# Tuning a minibinder against a phage DUF2493 protein

The target was a DUF2493 domain-containing protein from an unclassified member of the Caudoviricetes, the tailed phages. Its binding site spanned helices and loops bearing both aromatic and charged side chains, and faced a two-helix minibinder of 63 residues.

Target sequence: MKRLLITGSRHTVDMKTIEHRLAHEFEEHPDAVLVHGGAAGADNIAGYIWFEFGGNVEVHYANWDQYGKAAGNIRNQEMVDLGAYLCLAFPMKQSTGTFDCIKRADKAGIPVETIMLGR

Starting binder: SEEEEILKAQLLEKYDILGELDEELEADSGNSPESIAKRAEYKAAIKTIEQLVKDIKAVRAAM

Co-folded model of the target and the binder:
């Protein structure tokens, strides 16, 4: 089982750019499990597209009850700790949350490919 | 199929709702009654999404 980690902007509506990149990935790794955190924007868009392709999606939801404000960052680290062959990051210019997950993936040795979104 | 397309539209709507709750909870996940209610809504949305995924897969398998 190979994991494809997704992170990106919470505010994007650019489904076309995300779909284009994921279509190429699905052609090469149709058995990969797309992993994301259930966040607004890129996470849920990417998950929906991968599911439309017939791919498997694994969502890691935050434990707000246990970790409060830290739950999102803890979720990012938990996803990175599972390992991935590739992290696809879909930031917009002002995405600070995307930088956190990218830094964690880099530290773990996961290759990161960044696709800048226009909106 | 028409049945699958209806379920997928519902799934996309629920993903949007989950994402909004996730963002709001990251900004304010204290112990106020409002925050506690949002956490319950978050968990309920997860259950609905999981059922929609299961239903869509069942429709696909029947085709």
């Amino acid at each position: 089982m190979k994991r494809l980690l997704i992170t990106g902007s919470r505010h994007t509506v650019d489904m076309k750019t995300i779909e284009h990149r994921l279509a190429h990935e699905f052609e090469e790794h149709p058995d990969a499990v797309l992993v994301h955190g259930g966040a607004a924007g890129a996470d849920n868009i990417a998950g929906y597209i991968w599911f439309e392709f017939g791919g498997n999606v694994e969502v890691h939801y935050a434990n707000w009850d246990q970790y409060g404000k830290a739950a999102g960052n803890i979720r990012n680290q938990e996803m990175v700790d599972l390992g991935a062959y590739l992290c696809l990051a879909f930031p917009m210019k002002q995405s600070t949350g995307t930088f956190d997950c990218i830094k964690r993936a880099d530290k773990a040795g996961i290759p990161v490919e960044t696709i800048m979104l226009g909106r | 199929s028409e049945e699958e397309e209806i379920l997928k539209a519902q799934l996309l709507e629920k993903y949007d709702i989950l994402g909004e709750l996730d963002e709001e909870l990251e900004a304010d996940s204290g112990n106020s009654p409002e925050s506690i209610a949002k956490r319950a809504e978050y968990k309920a949305a997860i259950k609905t999404i999981e059922q929609l995924v299961k239903d869509i897969k069942a429709v696909r398998a029947a085709m």

All structures and outcomes here were computed rather than measured, so they remain plausible but untested predictions. Each mutant was made from, and compared with, the working design, meaning the best binder up to that point.

## p.Glu23Gly and p.Met63Gln

The pair p.Glu23Gly and p.Met63Gln was favored by the calculation and carried forward. Binder Glu23 had only grazed the target's Arg10, His11 and Ala40, and glycine just brushed Arg10. Position 63 made no lasting contact in either form, while binder Leu18 lost its packing against target Gly38. These contacts did not explain the gain.

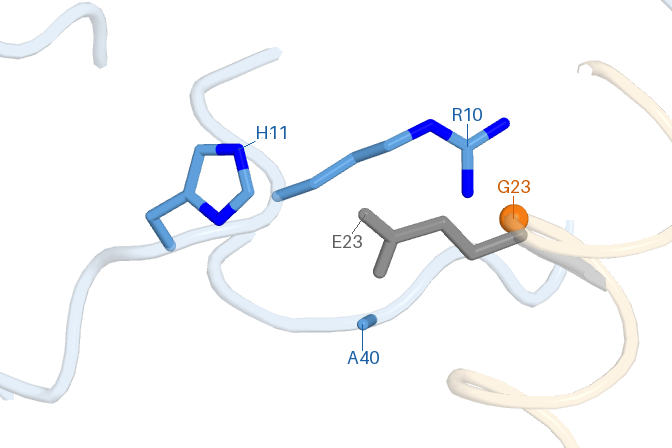
The p.Glu23Gly change, with the old side chain in gray, the new residue in orange and target Arg10, His11 and Ala40 in blue. Throughout, dashed lines are the polar contacts of just the one model drawn; some don't hold up in repeat predictions, and the text doesn't count them.

## p.Arg39Lys

With p.Arg39Lys, predicted stability was about the same, and the working design was retained. Lysine lay against target Trp64 and Asp65 as arginine had, but formed no salt bridge to Asp65. Binder Ser29 also lost its hydrogen bond to the target's Lys69 backbone. Neither link appeared essential.

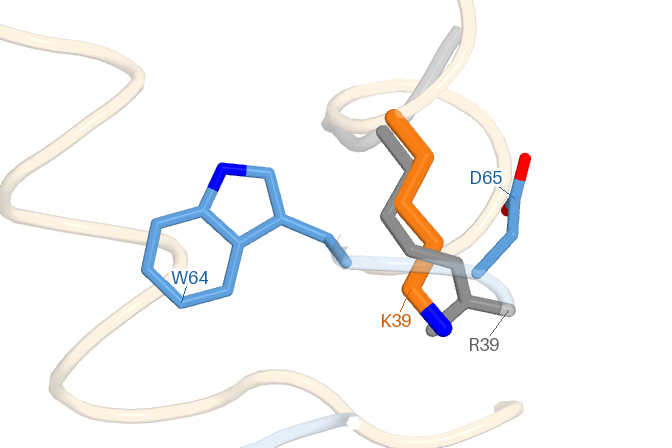
The p.Arg39Lys change beside target Trp64 and Asp65.

## p.Leu25Pro

The change p.Leu25Pro was predicted to destabilize the complex and was dropped. Proline kept leucine's contact with target Trp64 and added Gly68, but the neighboring contacts rearranged: binder Asp22 and Glu24 gained interactions, while Glu26 let go of target Arg10 and Trp64. Proline cannot donate a backbone hydrogen bond, so it probably distorted the first helix.

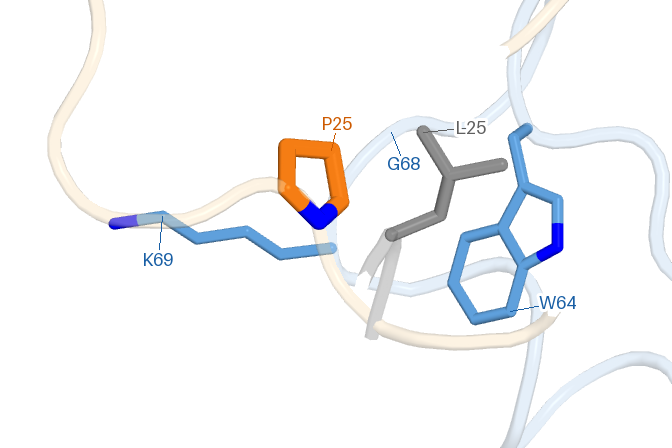
The p.Leu25Pro change near target Trp64, Gly68 and Lys69.

## p.Asp22Met and p.Tyr42Met

The calculation disfavored p.Asp22Met with p.Tyr42Met, and neither was kept. Binder position 22 traded salt bridges to target Arg10 and Arg75 for packing against Gly38, Ala39, Tyr61 and Trp64. Binder Met42 still met target Tyr61 and Trp64, but lacked tyrosine's hydrogen bond to the Ala62 backbone. Extra nonpolar contact apparently could not replace the polar links, though neither change was tested alone.

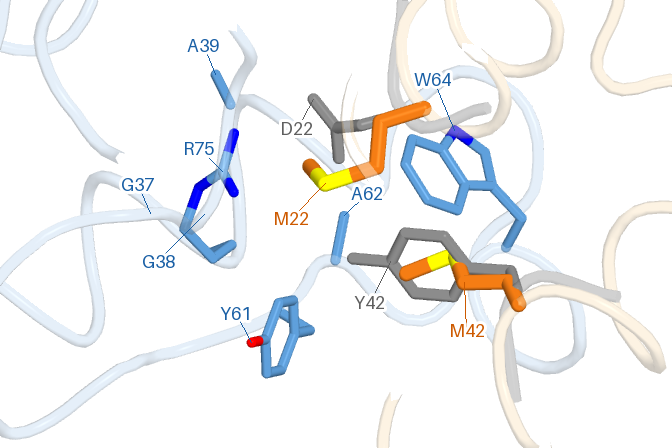
The p.Asp22Met and p.Tyr42Met changes among target Gly38, Ala39, Tyr61, Ala62, Trp64 and Arg75.

## p.Tyr15Pro and p.Arg39Ile

Together, p.Tyr15Pro and p.Arg39Ile were predicted to destabilize the complex greatly and were discarded. Binder Pro15 preserved tyrosine's contacts with target Asn44, and binder Ile39 kept its packing but lost the bridge to target Asp65. Since lysine had shed that bridge harmlessly, a proline within the first helix was the likelier cause.

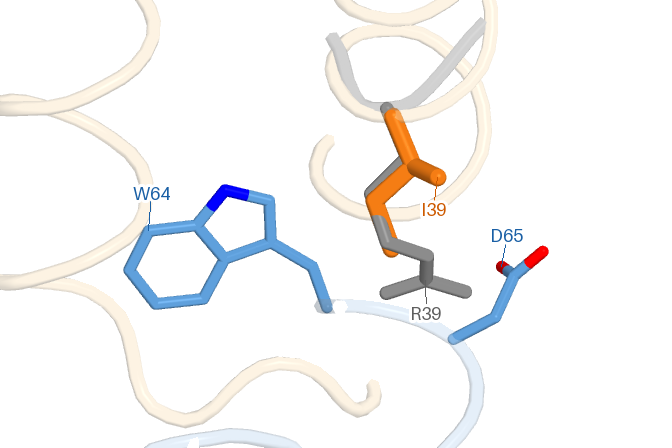
The p.Arg39Ile change next to target Trp64 and Asp65.

## p.Leu11Ser and p.Glu26Lys

The mutant carrying p.Leu11Ser and p.Glu26Lys was roughly neutral in the calculation and was not adopted. Serine gave up leucine's packing against target Tyr48 and Phe51. Binder Lys26 lost contact with target Trp64 and put a positive charge near Arg10, where glutamate had formed a salt bridge. The contacts offered no reason why this cost so little.

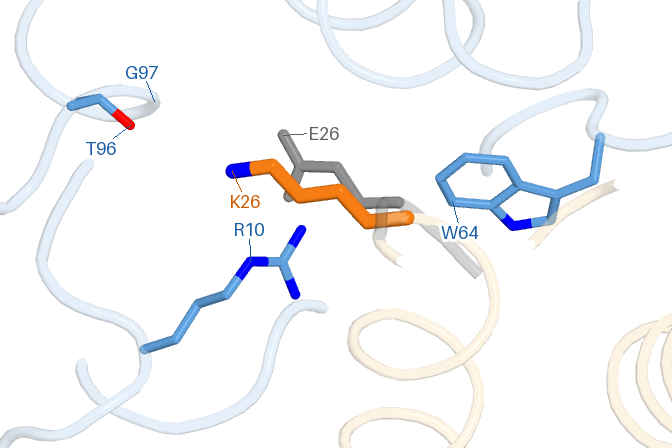
The p.Glu26Lys change with target Arg10, Trp64, Thr96 and Gly97.

## p.Leu25Pro and p.Tyr42Leu

Combining p.Leu25Pro with p.Tyr42Leu was strongly disfavored by the calculation, so the working design stood. The binder shifted on the target, although its Pro25 still touched target Trp64. Binder Leu42 made no stable contact, whereas tyrosine had reached target Tyr61, Trp64 and the Ala62 backbone. The pair fared worse than the proline alone had, suggesting that the tyrosine helped anchor the binder.

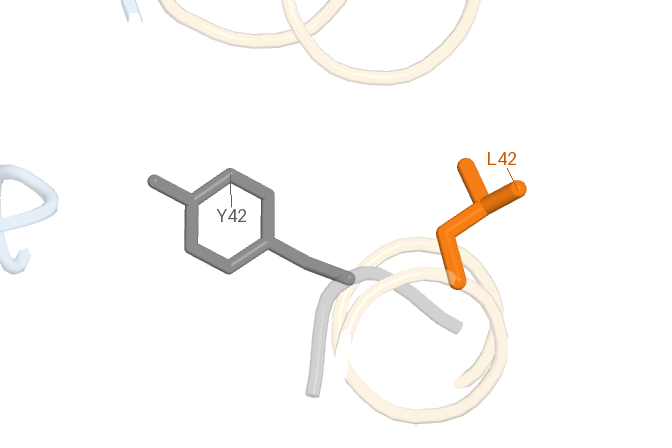
The p.Tyr42Leu change, with the old binder superimposed on the new pose.

## p.Ile46Thr

On its own, p.Ile46Thr was predicted to destabilize the complex and was set aside. From the second helix, both residues touched target Tyr61. The smaller, more polar threonine probably made a poorer partner for that aromatic ring.

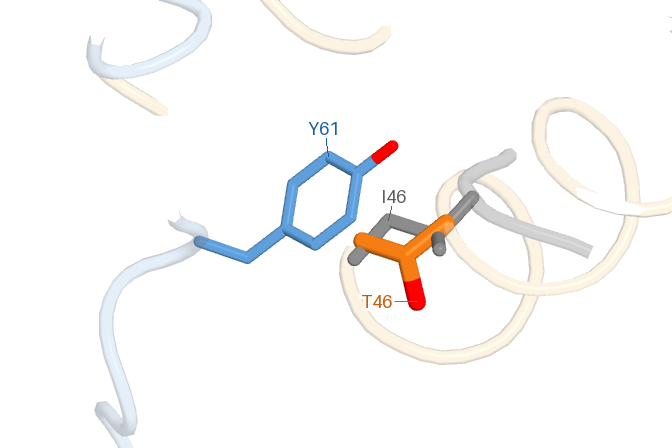
The p.Ile46Thr change against target Tyr61.

## p.Lys8Met

The calculation favored p.Lys8Met, which joined the working design. Lysine, early in the first helix, had rested against target Tyr48 and formed a salt bridge with Glu52. Methionine gave up the bridge, but touched both residues and added Phe51. A flexible, uncharged chain seemed to suit this aromatic patch better.

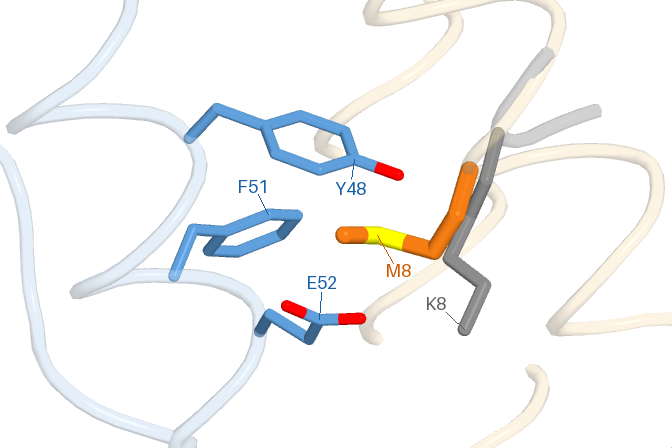
The p.Lys8Met change among target Tyr48, Phe51 and Glu52.

## p.Ile46Leu and p.Val53Leu

A large destabilization was predicted for p.Ile46Leu with p.Val53Leu, and both were dropped. The leucines still met target Tyr61 and Phe51, respectively, and binder Tyr42 gained a hydrogen bond to target Arg75. However, binder Tyr15 and Leu18 lost their packing against target Tyr48 and Tyr61. Reshaping the second helix's side chains may have disturbed how the first was seated.

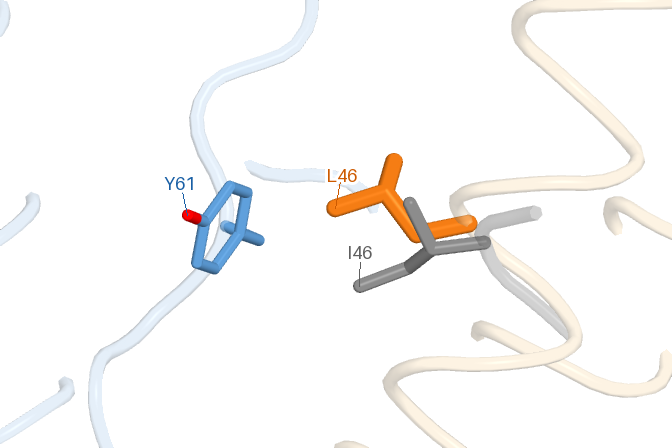
The p.Ile46Leu change beside target Tyr61.

## p.Met8Leu and p.Arg60Met

The changes p.Met8Leu and p.Arg60Met were disfavored by the calculation and not retained. Binder Leu8 held target Tyr48 and Phe51 but no longer reached Glu52. Binder Met60 only skimmed target Phe51, losing arginine's hydrogen bond to its backbone. Either loss could have been responsible.

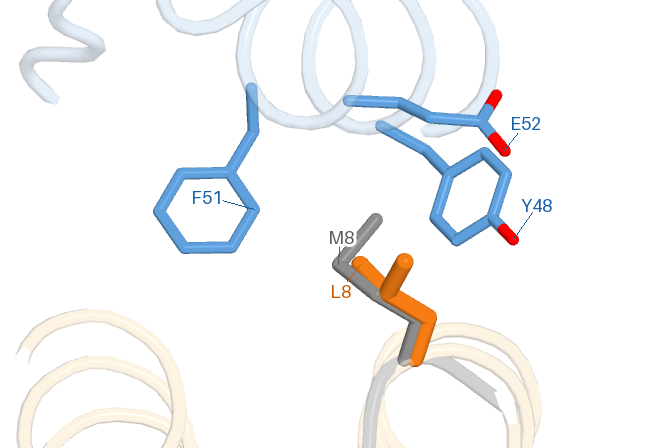
The p.Met8Leu change near target Tyr48, Phe51 and Glu52.

## p.Leu18Ile and p.Val53Trp

Pairing p.Leu18Ile with p.Val53Trp was predicted to destabilize the complex severely, leaving the working design unchanged. Isoleucine kept contact with target Tyr61 but not Gly38, which leucine touched in the working design. Tryptophan, like valine, met target Phe51, but binder Met8, Leu11 and Tyr15 each lost a contact with that target helix. The bulky ring may have wedged the surfaces apart.

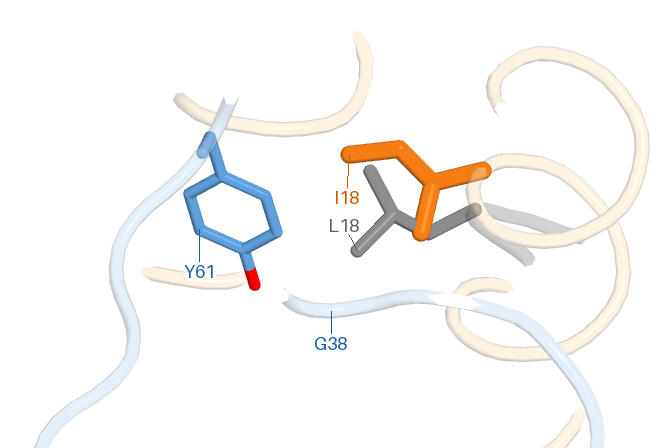
The p.Leu18Ile change with target Gly38 and Tyr61.

## p.Leu12Asp

The p.Leu12Asp mutant was disfavored by the calculation and went no further. Aspartate lay against target Tyr48 as leucine had, but partly burying a charge against a ring probably carried a desolvation cost.

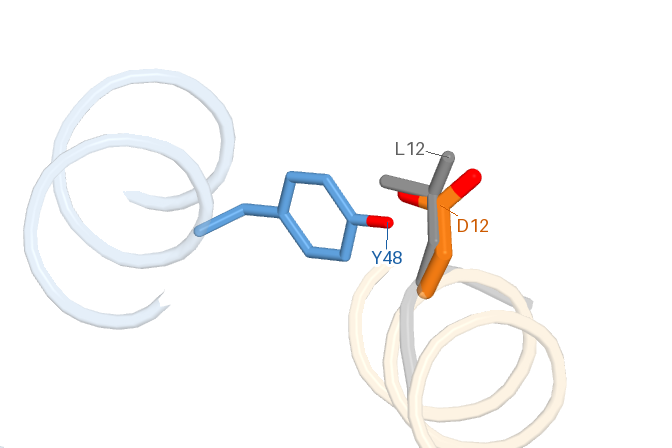
The p.Leu12Asp change against target Tyr48.

## p.Arg39Thr

Predicted stability hardly moved with p.Arg39Thr, so arginine stayed. Threonine touched target Asp65 without a salt bridge and lost Trp64, while binder Ser29 gained a hydrogen bond to the target's Gly68 backbone. Again, the bridge looked dispensable.

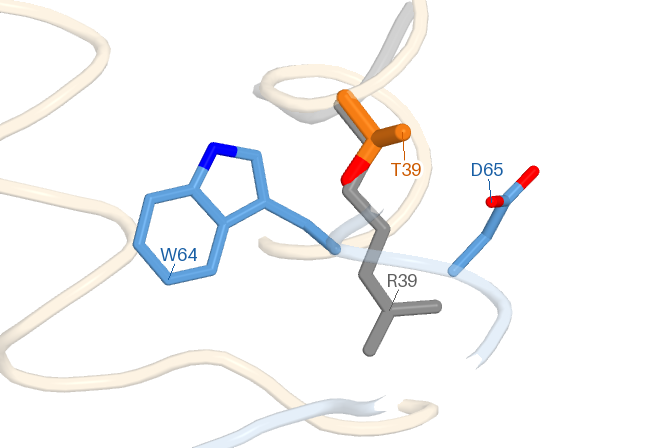
The p.Arg39Thr change near target Trp64 and Asp65.

## p.Tyr15Ser and p.Asp22Phe

The calculation disfavored p.Tyr15Ser with p.Asp22Phe, and the pair was dropped. Binder Ser15 kept its backbone hydrogen bond to target Asn44, but lost tyrosine's packing against Asn44 and Tyr48. Binder Phe22 lay against target Arg10, Ala62, Trp64 and Arg75, without aspartate's salt bridges. As with methionine, leaving those arginines without this acidic partner was a plausible cost.

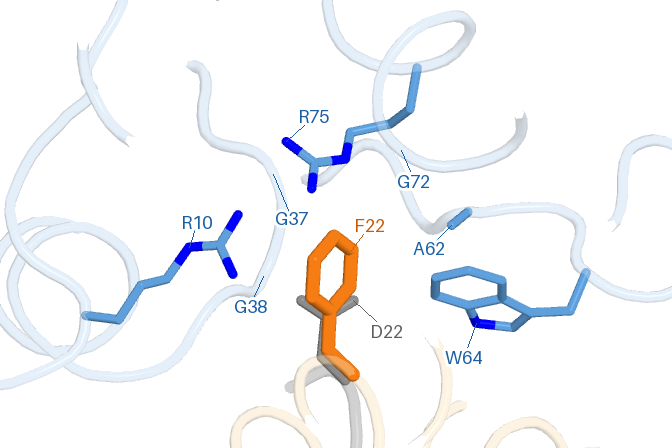
The p.Asp22Phe change among target Arg10, Ala62, Trp64 and Arg75.

## p.Tyr15Gln and p.Leu18Ala

Together, p.Tyr15Gln and p.Leu18Ala were predicted to stabilize the complex, and both were kept. Binder Gln15 retained the backbone hydrogen bond to target Asn44 but lost the ring's packing, and alanine gave up leucine's contacts with target Gly38 and Tyr61. Meanwhile, the backbone of binder Met8 gained a hydrogen bond to target Tyr48. Smaller side chains may have let the helix settle differently, but neither change could be credited alone.

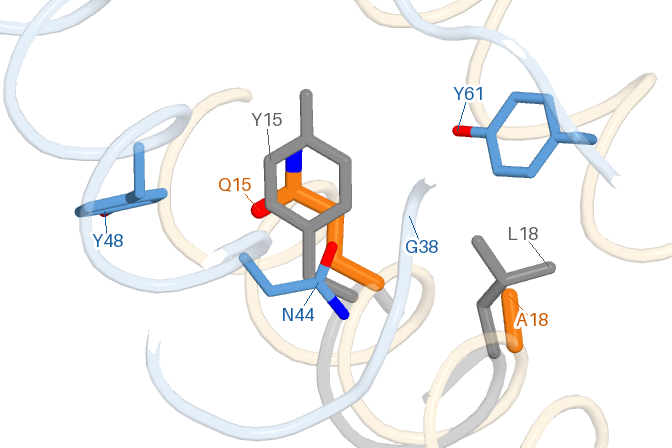
The p.Tyr15Gln and p.Leu18Ala changes with target Gly38, Asn44, Tyr48 and Tyr61.

## The final design

The best design carried p.Lys8Met, p.Tyr15Gln, p.Leu18Ala, p.Glu23Gly and p.Met63Gln. The calculation favored it strongly over the start, and its interface was predicted with confidence.

Final binder: SEEEEILMAQLLEKQDIAGELDGELEADSGNSPESIAKRAEYKAAIKTIEQLVKDIKAVRAAQ

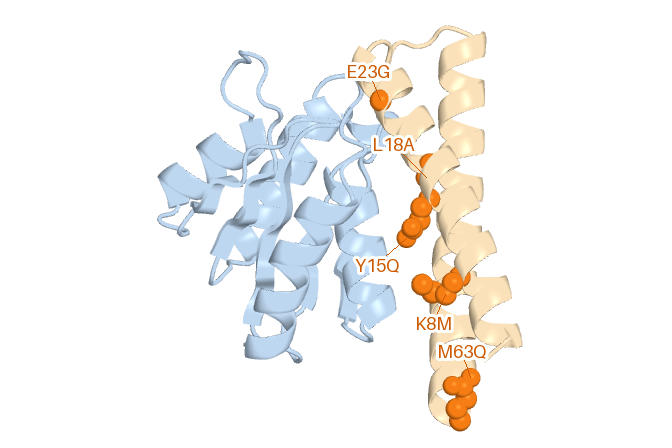
The final complex, with the target in pale blue, the binder in pale orange and side chains that differ from the start as orange spheres.

## What this target wants from a binder

Around target Tyr48 and Phe51, the predictions favored nonpolar binder residues of moderate size: methionine at 8, leucine at 12 and, judging from paired changes, valine at 53. Around target Tyr61 and Trp64, they favored the binder's Ile46, Leu25 and Tyr42, the last offering both a ring and a hydrogen bond. Paired changes also pointed to keeping binder Asp22 for target Arg10 and Arg75, and possibly binder Arg60 for the target's Phe51 backbone.

Binder positions 11, 26 and 39 appeared more forgiving, and 15 and 18 did not need large hydrophobic side chains. The predictions argued against proline in the first helix, a negative charge at 12, nonpolar replacements at 22 and, probably, extra bulk at 53.